The site on YjcQ, a protein from Bacillales, poses a mixed chemical problem. Its helices, strands and loops place aliphatic side chains and tyrosine rings among acidic groups and exposed backbone, so a binder must cover greasy surface without stranding polar atoms away from water.

Target sequence: MINEEIKKLSDILLQSLYDYHFANNGGSYTLPKAMVNADASSKHAIEYLIEQGYAIDSGQGSENLVLAITAQGMDYINNK

Starting binder, a 120-residue nanobody (VHH): QVQLVESGGALVQPGGSLRLSCAASGFIKGFDTVSWYRQAPGKEREWVAAIMEGVDFRSYEDSVKGRFTISRDDARNTVYLQMNSLKPEDTAVYYCARNVNNGNYSYYYWGQGTQVTVSS

A model of the two together, with the target as the first chain:
């Protein structure tokens, strides 16, 4: 079970990806892996989003995460 | 074209404080992540801290946690790095980098760097 603080951060991050998607007619949001890896809560929140299928990372071993919200992620935001 | 200008680097004694600024020109729209990097003489450039637009998501490299604070002023399109309790090992050229995400593409922009020297 994901803890409450990590769940709250995951919702905030997913909302940001949702807003990005609709403001930019799609696309991926890029952020440094070092940023995520330096904070355990942030790392767990992003891992949770990917595990649930709410976001996908297409960075493929680069220094950056390249995150996009999925249809499942958008449905989650729309129904919460 | 977007440009980044760092400022605030100086010579300071150990235990002192500095605030670095990263001002962007031409940045009005998009979601960005702003990072500070540093490069000491003879070493590889290393990531120091980052802040994400639109959320209170910020993180720090372990050696600066509790001493450095990253913040942003969106009205001035400026990101700050408040550096407290400075140590000689913090001596480096500090660079800001912005990854600007705009639906069509992502761009990395780098500043010219500002020198921080911590010495007796």
């Amino acid at each position: 079970m994901i803890n409450e603080e990590i769940k709250k951060l995951s919702d905030i991050l997913l909302q940001s990806l949702y807003d990005y998607h609709f403001a930019n007619n799609g696309g991926s949001y890029t952020l440094p892996k070092a940023m995520v890896n330096a904070d355990a809560s942030s790392k767990h929140a992003i891992e949770y989003l990917i595990e649930q299928g709410y976001a996908i990372d297409s960075g493929q071993g680069s220094e950056n995460l390249v995150l996009a919200i999925t249809a499942q992620g958008m449905d989650y935001i729309n129904n919460k | 074209q977007v440009q980044l200008v760092e400022s605030g680097g100086a010579l300071v004694q150990p235990g002192g404080s500095l605030r670095l600024s990263c001002a962007a020109s031409g940045f009005i729209k998009g979601f960005d992540t702003v990072s500070w990097y540093r490069q000491a003489p003879g070493k590889e450039r290393e990531w120091v801290a980052a802040i994400m637009e639109g959320v209170d998501f910020r993180s720090y490299e372990d050696s600066v946690k509790g001493r450095f604070t990253i913040s942003r002023d969106d009205a001035r399109n400026t990101v700050y790095l408040q550096m407290n309790s400075l140590k000689p090992e913090d001596t480096a050229v500090y660079y800001c980098a912005r990854n600007v995400n705009n639906g069509n593409y992502s761009y990395y922009y780098w500043g010219q760097g500002t020198q921080v020297t911590v010495s007796s």

Every structure here is computed, and every effect on binding is a judgment drawn from a model's assessment of the interface, with nothing measured. Numbering runs sequentially along each chain rather than by an antibody scheme. All mutations are in the binder, and each design is compared with its parent sequence, the best one so far.

## Design 1: N101Q

What happens when N101Q lengthens an amide side chain in CDR3?

Prediction: The mutation is predicted to impair binding. N101 lies against target Y20, Y29 and T30 and hydrogen-bonds to the T30 backbone. The glutamine version cannot be placed reliably, so its contacts offer no explanation. N101 stays.

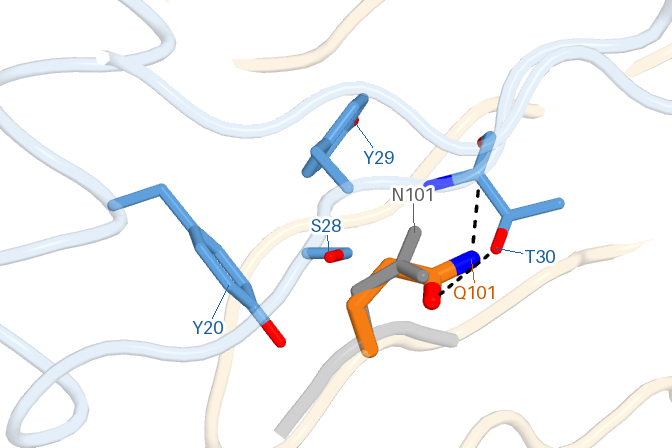
N101Q, with the old side chain gray, the new one orange, and target Y20, S28, Y29 and T30 blue. Throughout, dashed lines are the polar contacts of just the one model drawn; the discussion ignores those that don't recur across predictions.

## Design 2: G54R

How does adding a positive charge to CDR2 with G54R affect binding?

Prediction: Predicted affinity is about the same. Glycine has no lasting target contact, while arginine forms a salt bridge with target D19. The bridge may only repay the cost of desolvating and ordering the arginine. G54 stays.

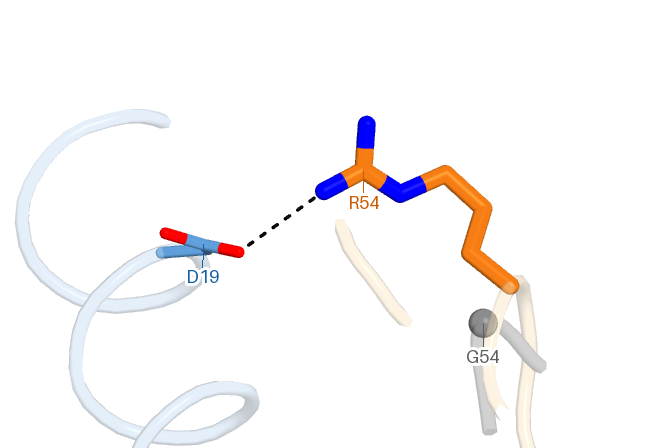
G54R beside target D19.

## Design 3: N99R

What does N99R, a long cation in place of a small CDR3 amide, do?

Prediction: This design is expected to be a much weaker binder. N99 hydrogen-bonds to the backbone of target T30. With arginine the modelled arrangement is uncertain, leaving a clash of size or charge as only a guess. The mutation is dropped.

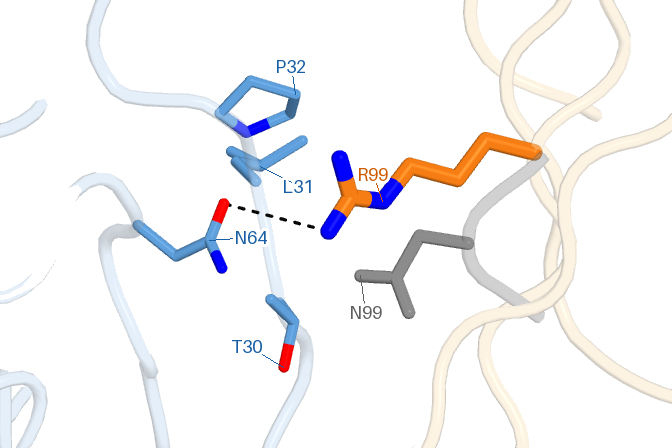
N99R near target T30, L31, P32 and N64.

## Design 4: T33I

What follows when T33I trades a CDR1 hydroxyl for hydrocarbon?

Prediction: Predicted affinity is higher. Threonine hydrogen-bonds to target Y29 and touches target M35, whereas isoleucine rests on target P32. Binder W47, V55 and F57 also gain contacts, though some others are lost. Nonpolar packing seems to outweigh the hydrogen bond, and T33I enters the parent sequence.

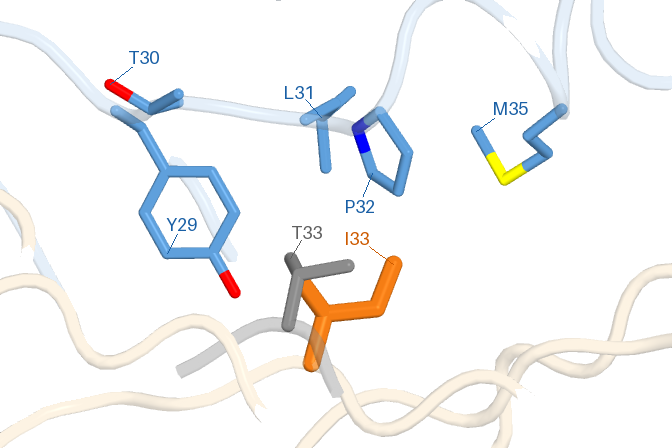
T33I among target Y29, P32 and M35.

## Design 5: V55I

Does the extra carbon of V55I matter in CDR2?

Prediction: It is predicted to impair binding severely. Valine sits against I12 and S16 on a target helix. Space there may be tight, but the mutant complex is too uncertain to show this. V55 is retained.

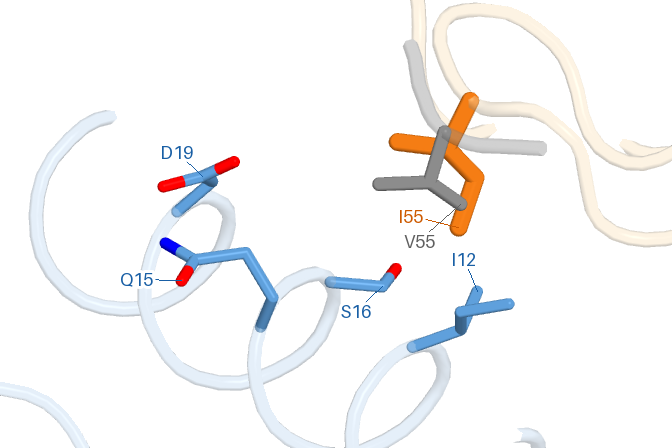
V55I facing target I12, Q15, S16 and D19.

## Design 6: N99L

How does the binder fare when N99L makes this CDR3 position nonpolar?

Prediction: A stronger binder is expected. The hydrogen bond to the target T30 backbone gives way to packing against target T30, L31 and P32. Leucine plausibly extends the nonpolar patch that binder I33 forms over that proline. N99L is carried forward.

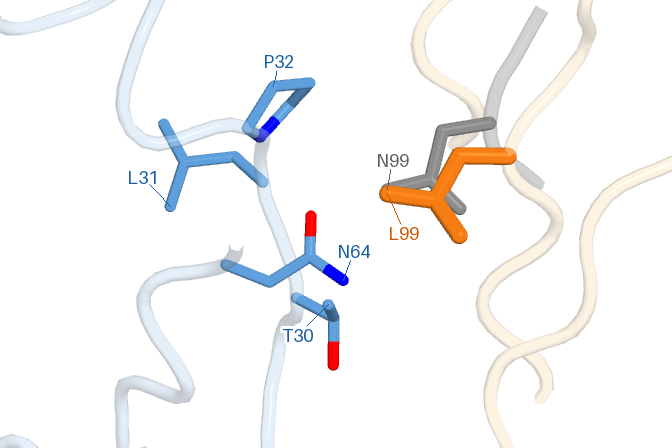
N99L alongside target T30, L31 and P32.

## Design 7: N101Q

What does N101Q do in a parent sequence carrying T33I/N99L?

Prediction: Here it is predicted to improve binding. Glutamine keeps asparagine's contacts with target Y20, Y29 and T30, including the backbone hydrogen bond. Among shifts elsewhere, binder W47 and S59 engage target D39. The earlier mutations may seat the binder so that a longer amide fits, which would explain the reversal from design 1. N101Q is kept.

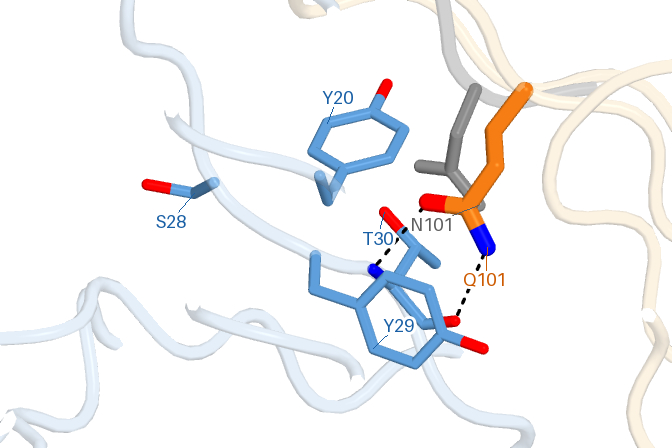
N101Q with target Y20, S28, Y29 and T30.

## Design 8: M52L

What comes of M52L, which puts a branched side chain in this CDR2 position?

Prediction: Predicted affinity is essentially unchanged. Methionine touches target L13 and Y29, and leucine touches target Y29 and L31, while binder F31 loses its packing on that tyrosine. The nonpolar trade appears even, and M52 remains.

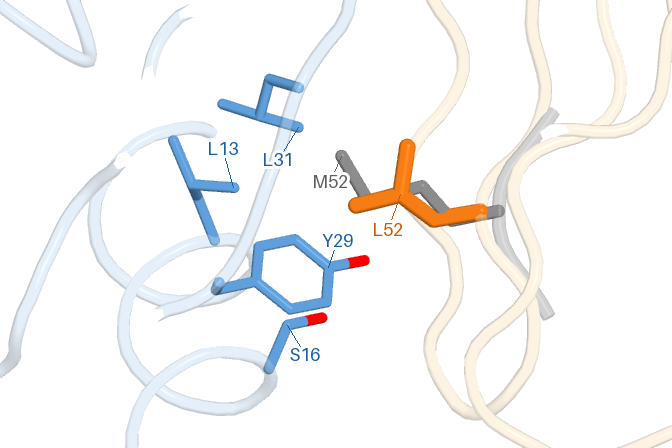
M52L amid target L13, Y29 and L31.

## Design 9: F57L

What is the effect of removing a CDR2 ring with F57L?

Prediction: The design is expected to be a weaker binder. Phenylalanine covers target L9, I12, L13 and M35, whereas leucine only grazes this area. So broad a hydrophobic patch probably needs the ring's reach. F57 stays.

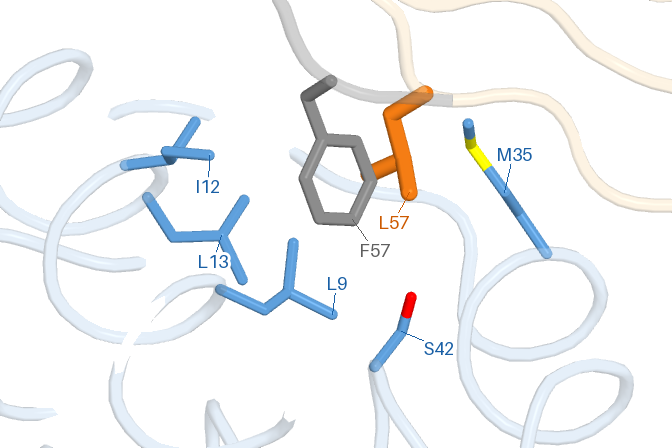
F57L opposite target L9, I12, L13 and M35.

## Design 10: D56L

How does D56L, replacing a CDR2 acid with hydrocarbon, turn out?

Prediction: Predicted affinity is far lower. Aspartate only brushes target I12, and leucine finds no stable partner. Binder F57 loses target I12, and binder W47 and S59 lose target D39, despite gains elsewhere. The aspartate, which may support the loop's shape, is retained.

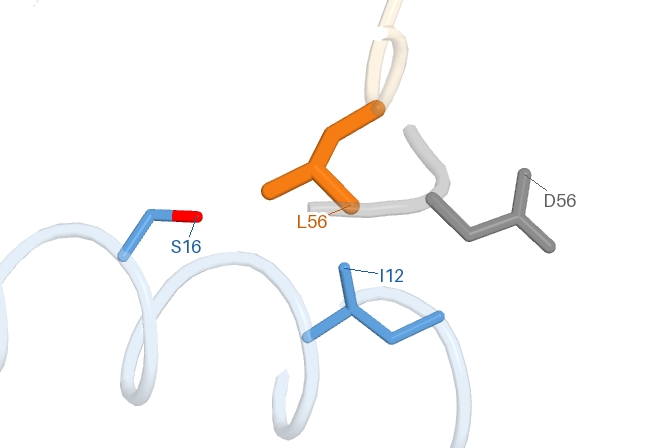
D56L near target I12 and S16.

## Design 11: F31R/L99I

What results from F31R/L99I, a new charge in CDR1 and a shifted branch in CDR3?

Prediction: The pair is predicted to impair binding. R31 forms a salt bridge with target D19 and still meets target Y20 and Y29, but lacks phenylalanine's contact with target A23. I99 keeps target T30 and P32 but loses L31. Either mutation could be responsible, and neither is kept.

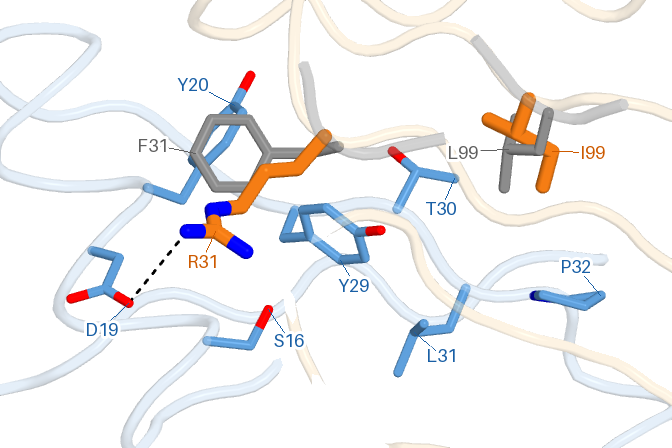
F31R/L99I with target D19, Y20, Y29, T30, L31 and P32.

## Design 12: N104L

Does N104L, an amide-to-hydrocarbon swap in CDR3, alter binding?

Prediction: Binding is predicted to stay much the same. Asparagine's hydrogen bond to the backbone of target S28 disappears, and leucine makes no persistent contact. That bond apparently adds little, perhaps because water substitutes readily. The parent sequence stands.

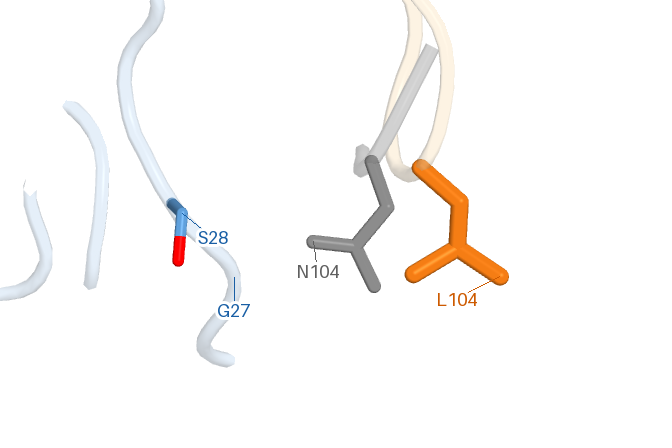
N104L beside target G27 and S28.

## Design 13: D56Y

What if D56Y places an aromatic ring in CDR2?

Prediction: A much weaker binder is expected. Aspartate's light touch on target I12 goes, and tyrosine makes no regular contact. Binder W47, F57 and S59 lose the same partners as with D56L, again suggesting an indirect role for aspartate. D56 stays.

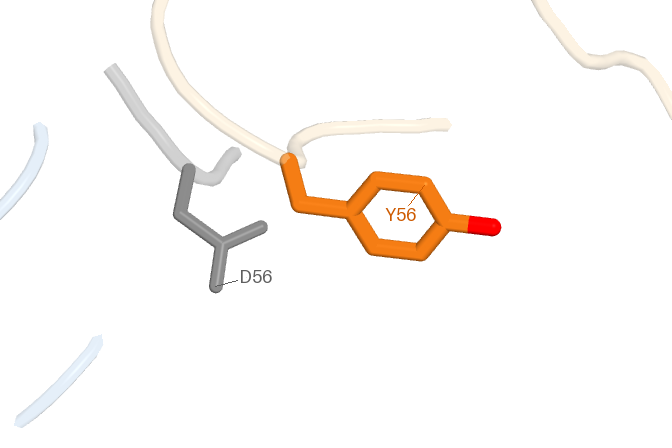
D56Y, with no target residue close enough to be drawn.

## Design 14: L99Y/Y108M

How does L99Y/Y108M, adding one CDR3 tyrosine and removing another, fare?

Prediction: Predicted affinity is sharply lower. Y99 takes over Y108's hydrogen bond to target N64 but lacks leucine's contact with target L31, and M108 has no settled partner. Binder I33 also loses target P32. Crowding by Y99 is plausible, though the two effects cannot be separated. Both mutations are dropped.

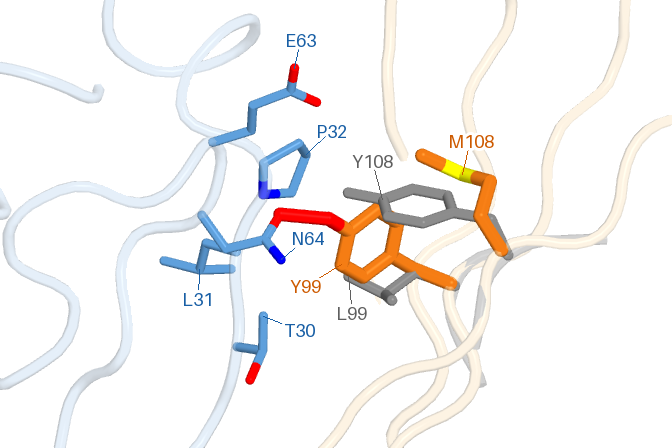
L99Y/Y108M around target T30, L31, P32 and N64.

## Design 15: I33Y

What does the larger, aromatic side chain of I33Y do in CDR1?

Prediction: It is predicted to impair binding greatly. Isoleucine now contacts target Y29, L31 and P32; tyrosine exchanges the first of these for target M35. The backbone of binder N102 also loses its hydrogen bond to target Y20, so the ring may displace CDR3. I33 remains.

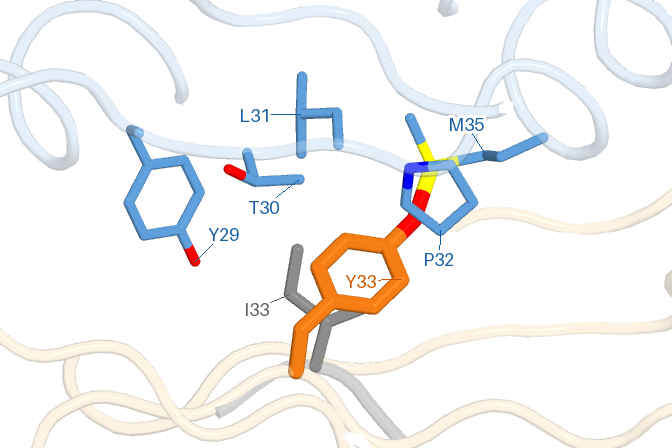
I33Y among target Y29, L31, P32 and M35.

## Design 16: I33W/V55L

What happens when I33W/V55L enlarges side chains in both CDR1 and CDR2?

Prediction: This is expected to be a far weaker binder. L55 touches target I12 and S16 as valine does. W33 reaches target M35 but gives up target Y29 and P32, and CDR3 loses backbone hydrogen bonds to target Y20 and N24. The resemblance to I33Y suggests excess bulk at position 33, although V55L may contribute. Neither is kept.

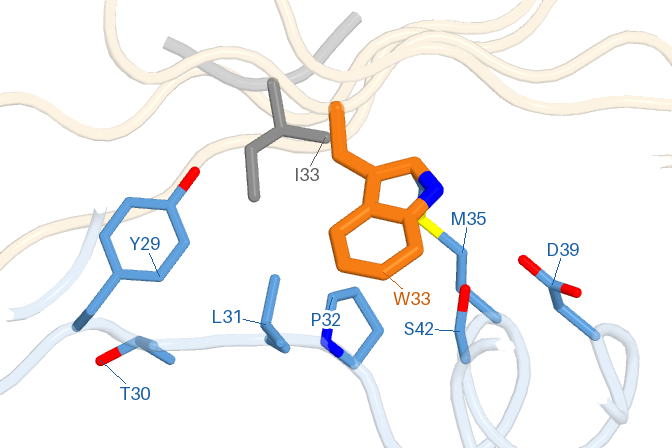
I33W near target Y29, L31, P32 and M35.

## Design 17: M52L/N102R

How does M52L/N102R, pairing a CDR2 leucine with a CDR3 arginine, affect binding?

Prediction: Together they are predicted to improve binding. L52 keeps target Y29 but loses L13, R102 makes the same backbone hydrogen bond to target Y20 as asparagine, and binder V55 gains target Q15. M52L alone is neutral in this parent sequence, which points to N102R or the combination, though the contacts give no clear cause. Both are carried forward.

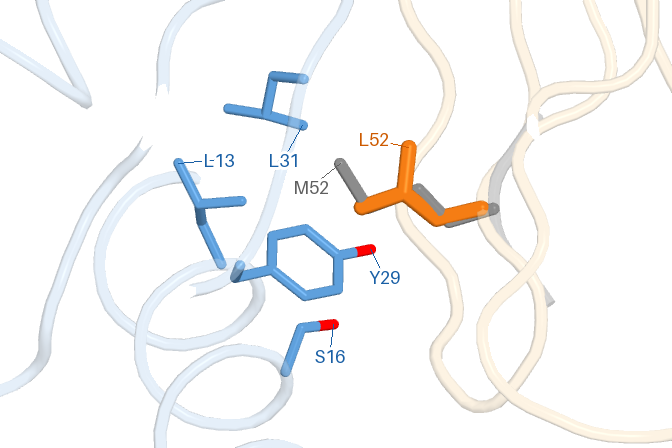
M52L with target L13, S16, Y29 and L31.

## Design 18: Q101N

What follows when Q101N restores the shorter CDR3 amide?

Prediction: Predicted affinity is much lower. Both amides contact target Y20, Y29 and T30 and bond to the T30 backbone. Binder G103 and N104 gain hydrogen bonds to target S28, while binder V55 loses target Q15. The loop may shift to accommodate the shorter reach, but the contacts do not explain so large a drop. Q101 stays.

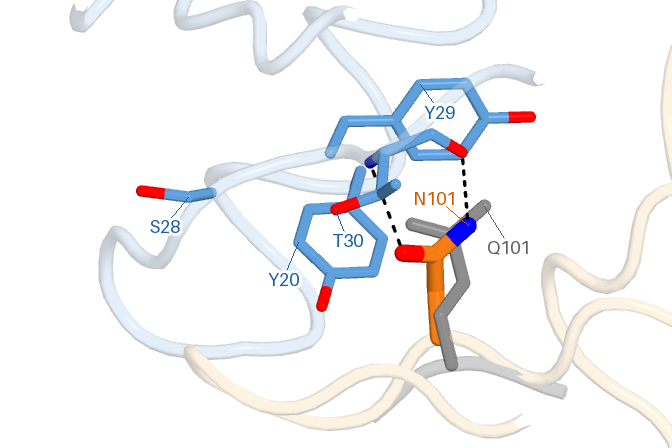
Q101N against target Y20, S28, Y29 and T30.

## Design 19: V55I

What does V55I do in the current parent sequence?

Prediction: It is predicted to impair binding. Isoleucine meets target I12, Q15 and S16 just as valine does, so no lost contact accounts for the result. Taken with design 5, it suggests little spare room against this helix. V55 is retained.

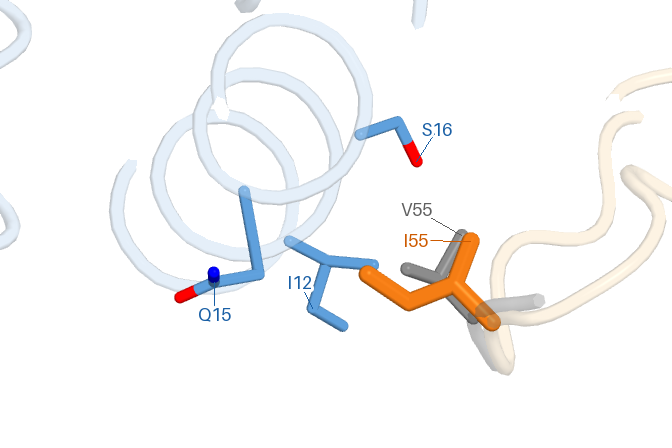
V55I facing target I12, Q15 and S16.

## What the target asks of a binder

The best design overall is design 17, which carries T33I/M52L/N99L/N101Q/N102R. Its predicted affinity is far higher than that of the starting nanobody, and its interface is modelled with confidence.

Final sequence: QVQLVESGGALVQPGGSLRLSCAASGFIKGFDIVSWYRQAPGKEREWVAAILEGVDFRSYEDSVKGRFTISRDDARNTVYLQMNSLKPEDTAVYYCARLVQRGNYSYYYWGQGTQVTVSS

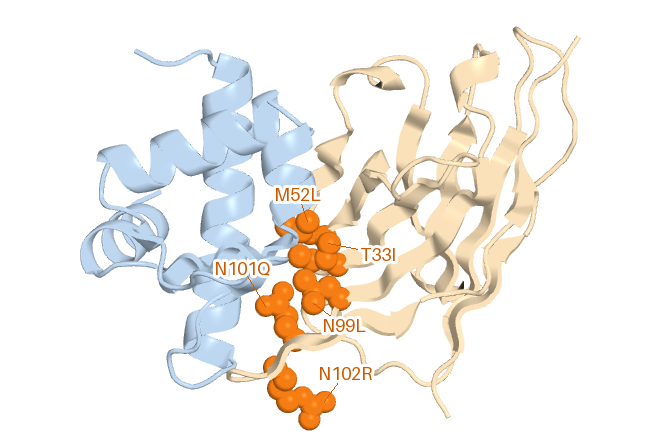
The whole final complex, with the target pale blue, the binder pale orange, and side chains that differ from the start as orange spheres.

The predictions favor medium-sized aliphatic side chains over the target strand from Y29 to P32, namely isoleucine at binder position 33 and leucine at 99. With those in place, they prefer glutamine at 101, bonding to the target T30 backbone. Against the target helix bearing I12, they favor an aromatic ring at binder position 57 and a compact valine at 55, with aspartate between them despite its scant contact. Binder L52 and R102 are favored as a pair.

Binder F31 covers target D19, Y20, A23 and Y29 in the model, and framework residues W47, D62 and K65, with S59 of CDR2, engage the target stretch from A34 to S42. None of these is mutated alone, so their individual worth is unknown.

The predictions argue against large aromatics at binder position 33, arginine and possibly tyrosine at 99, isoleucine at 55, and leucine or tyrosine at 56. Neither design that adds a salt bridge to target D19 comes out ahead. Overall they favor closely fitted packing, with each side chain judged in the context of its neighbors.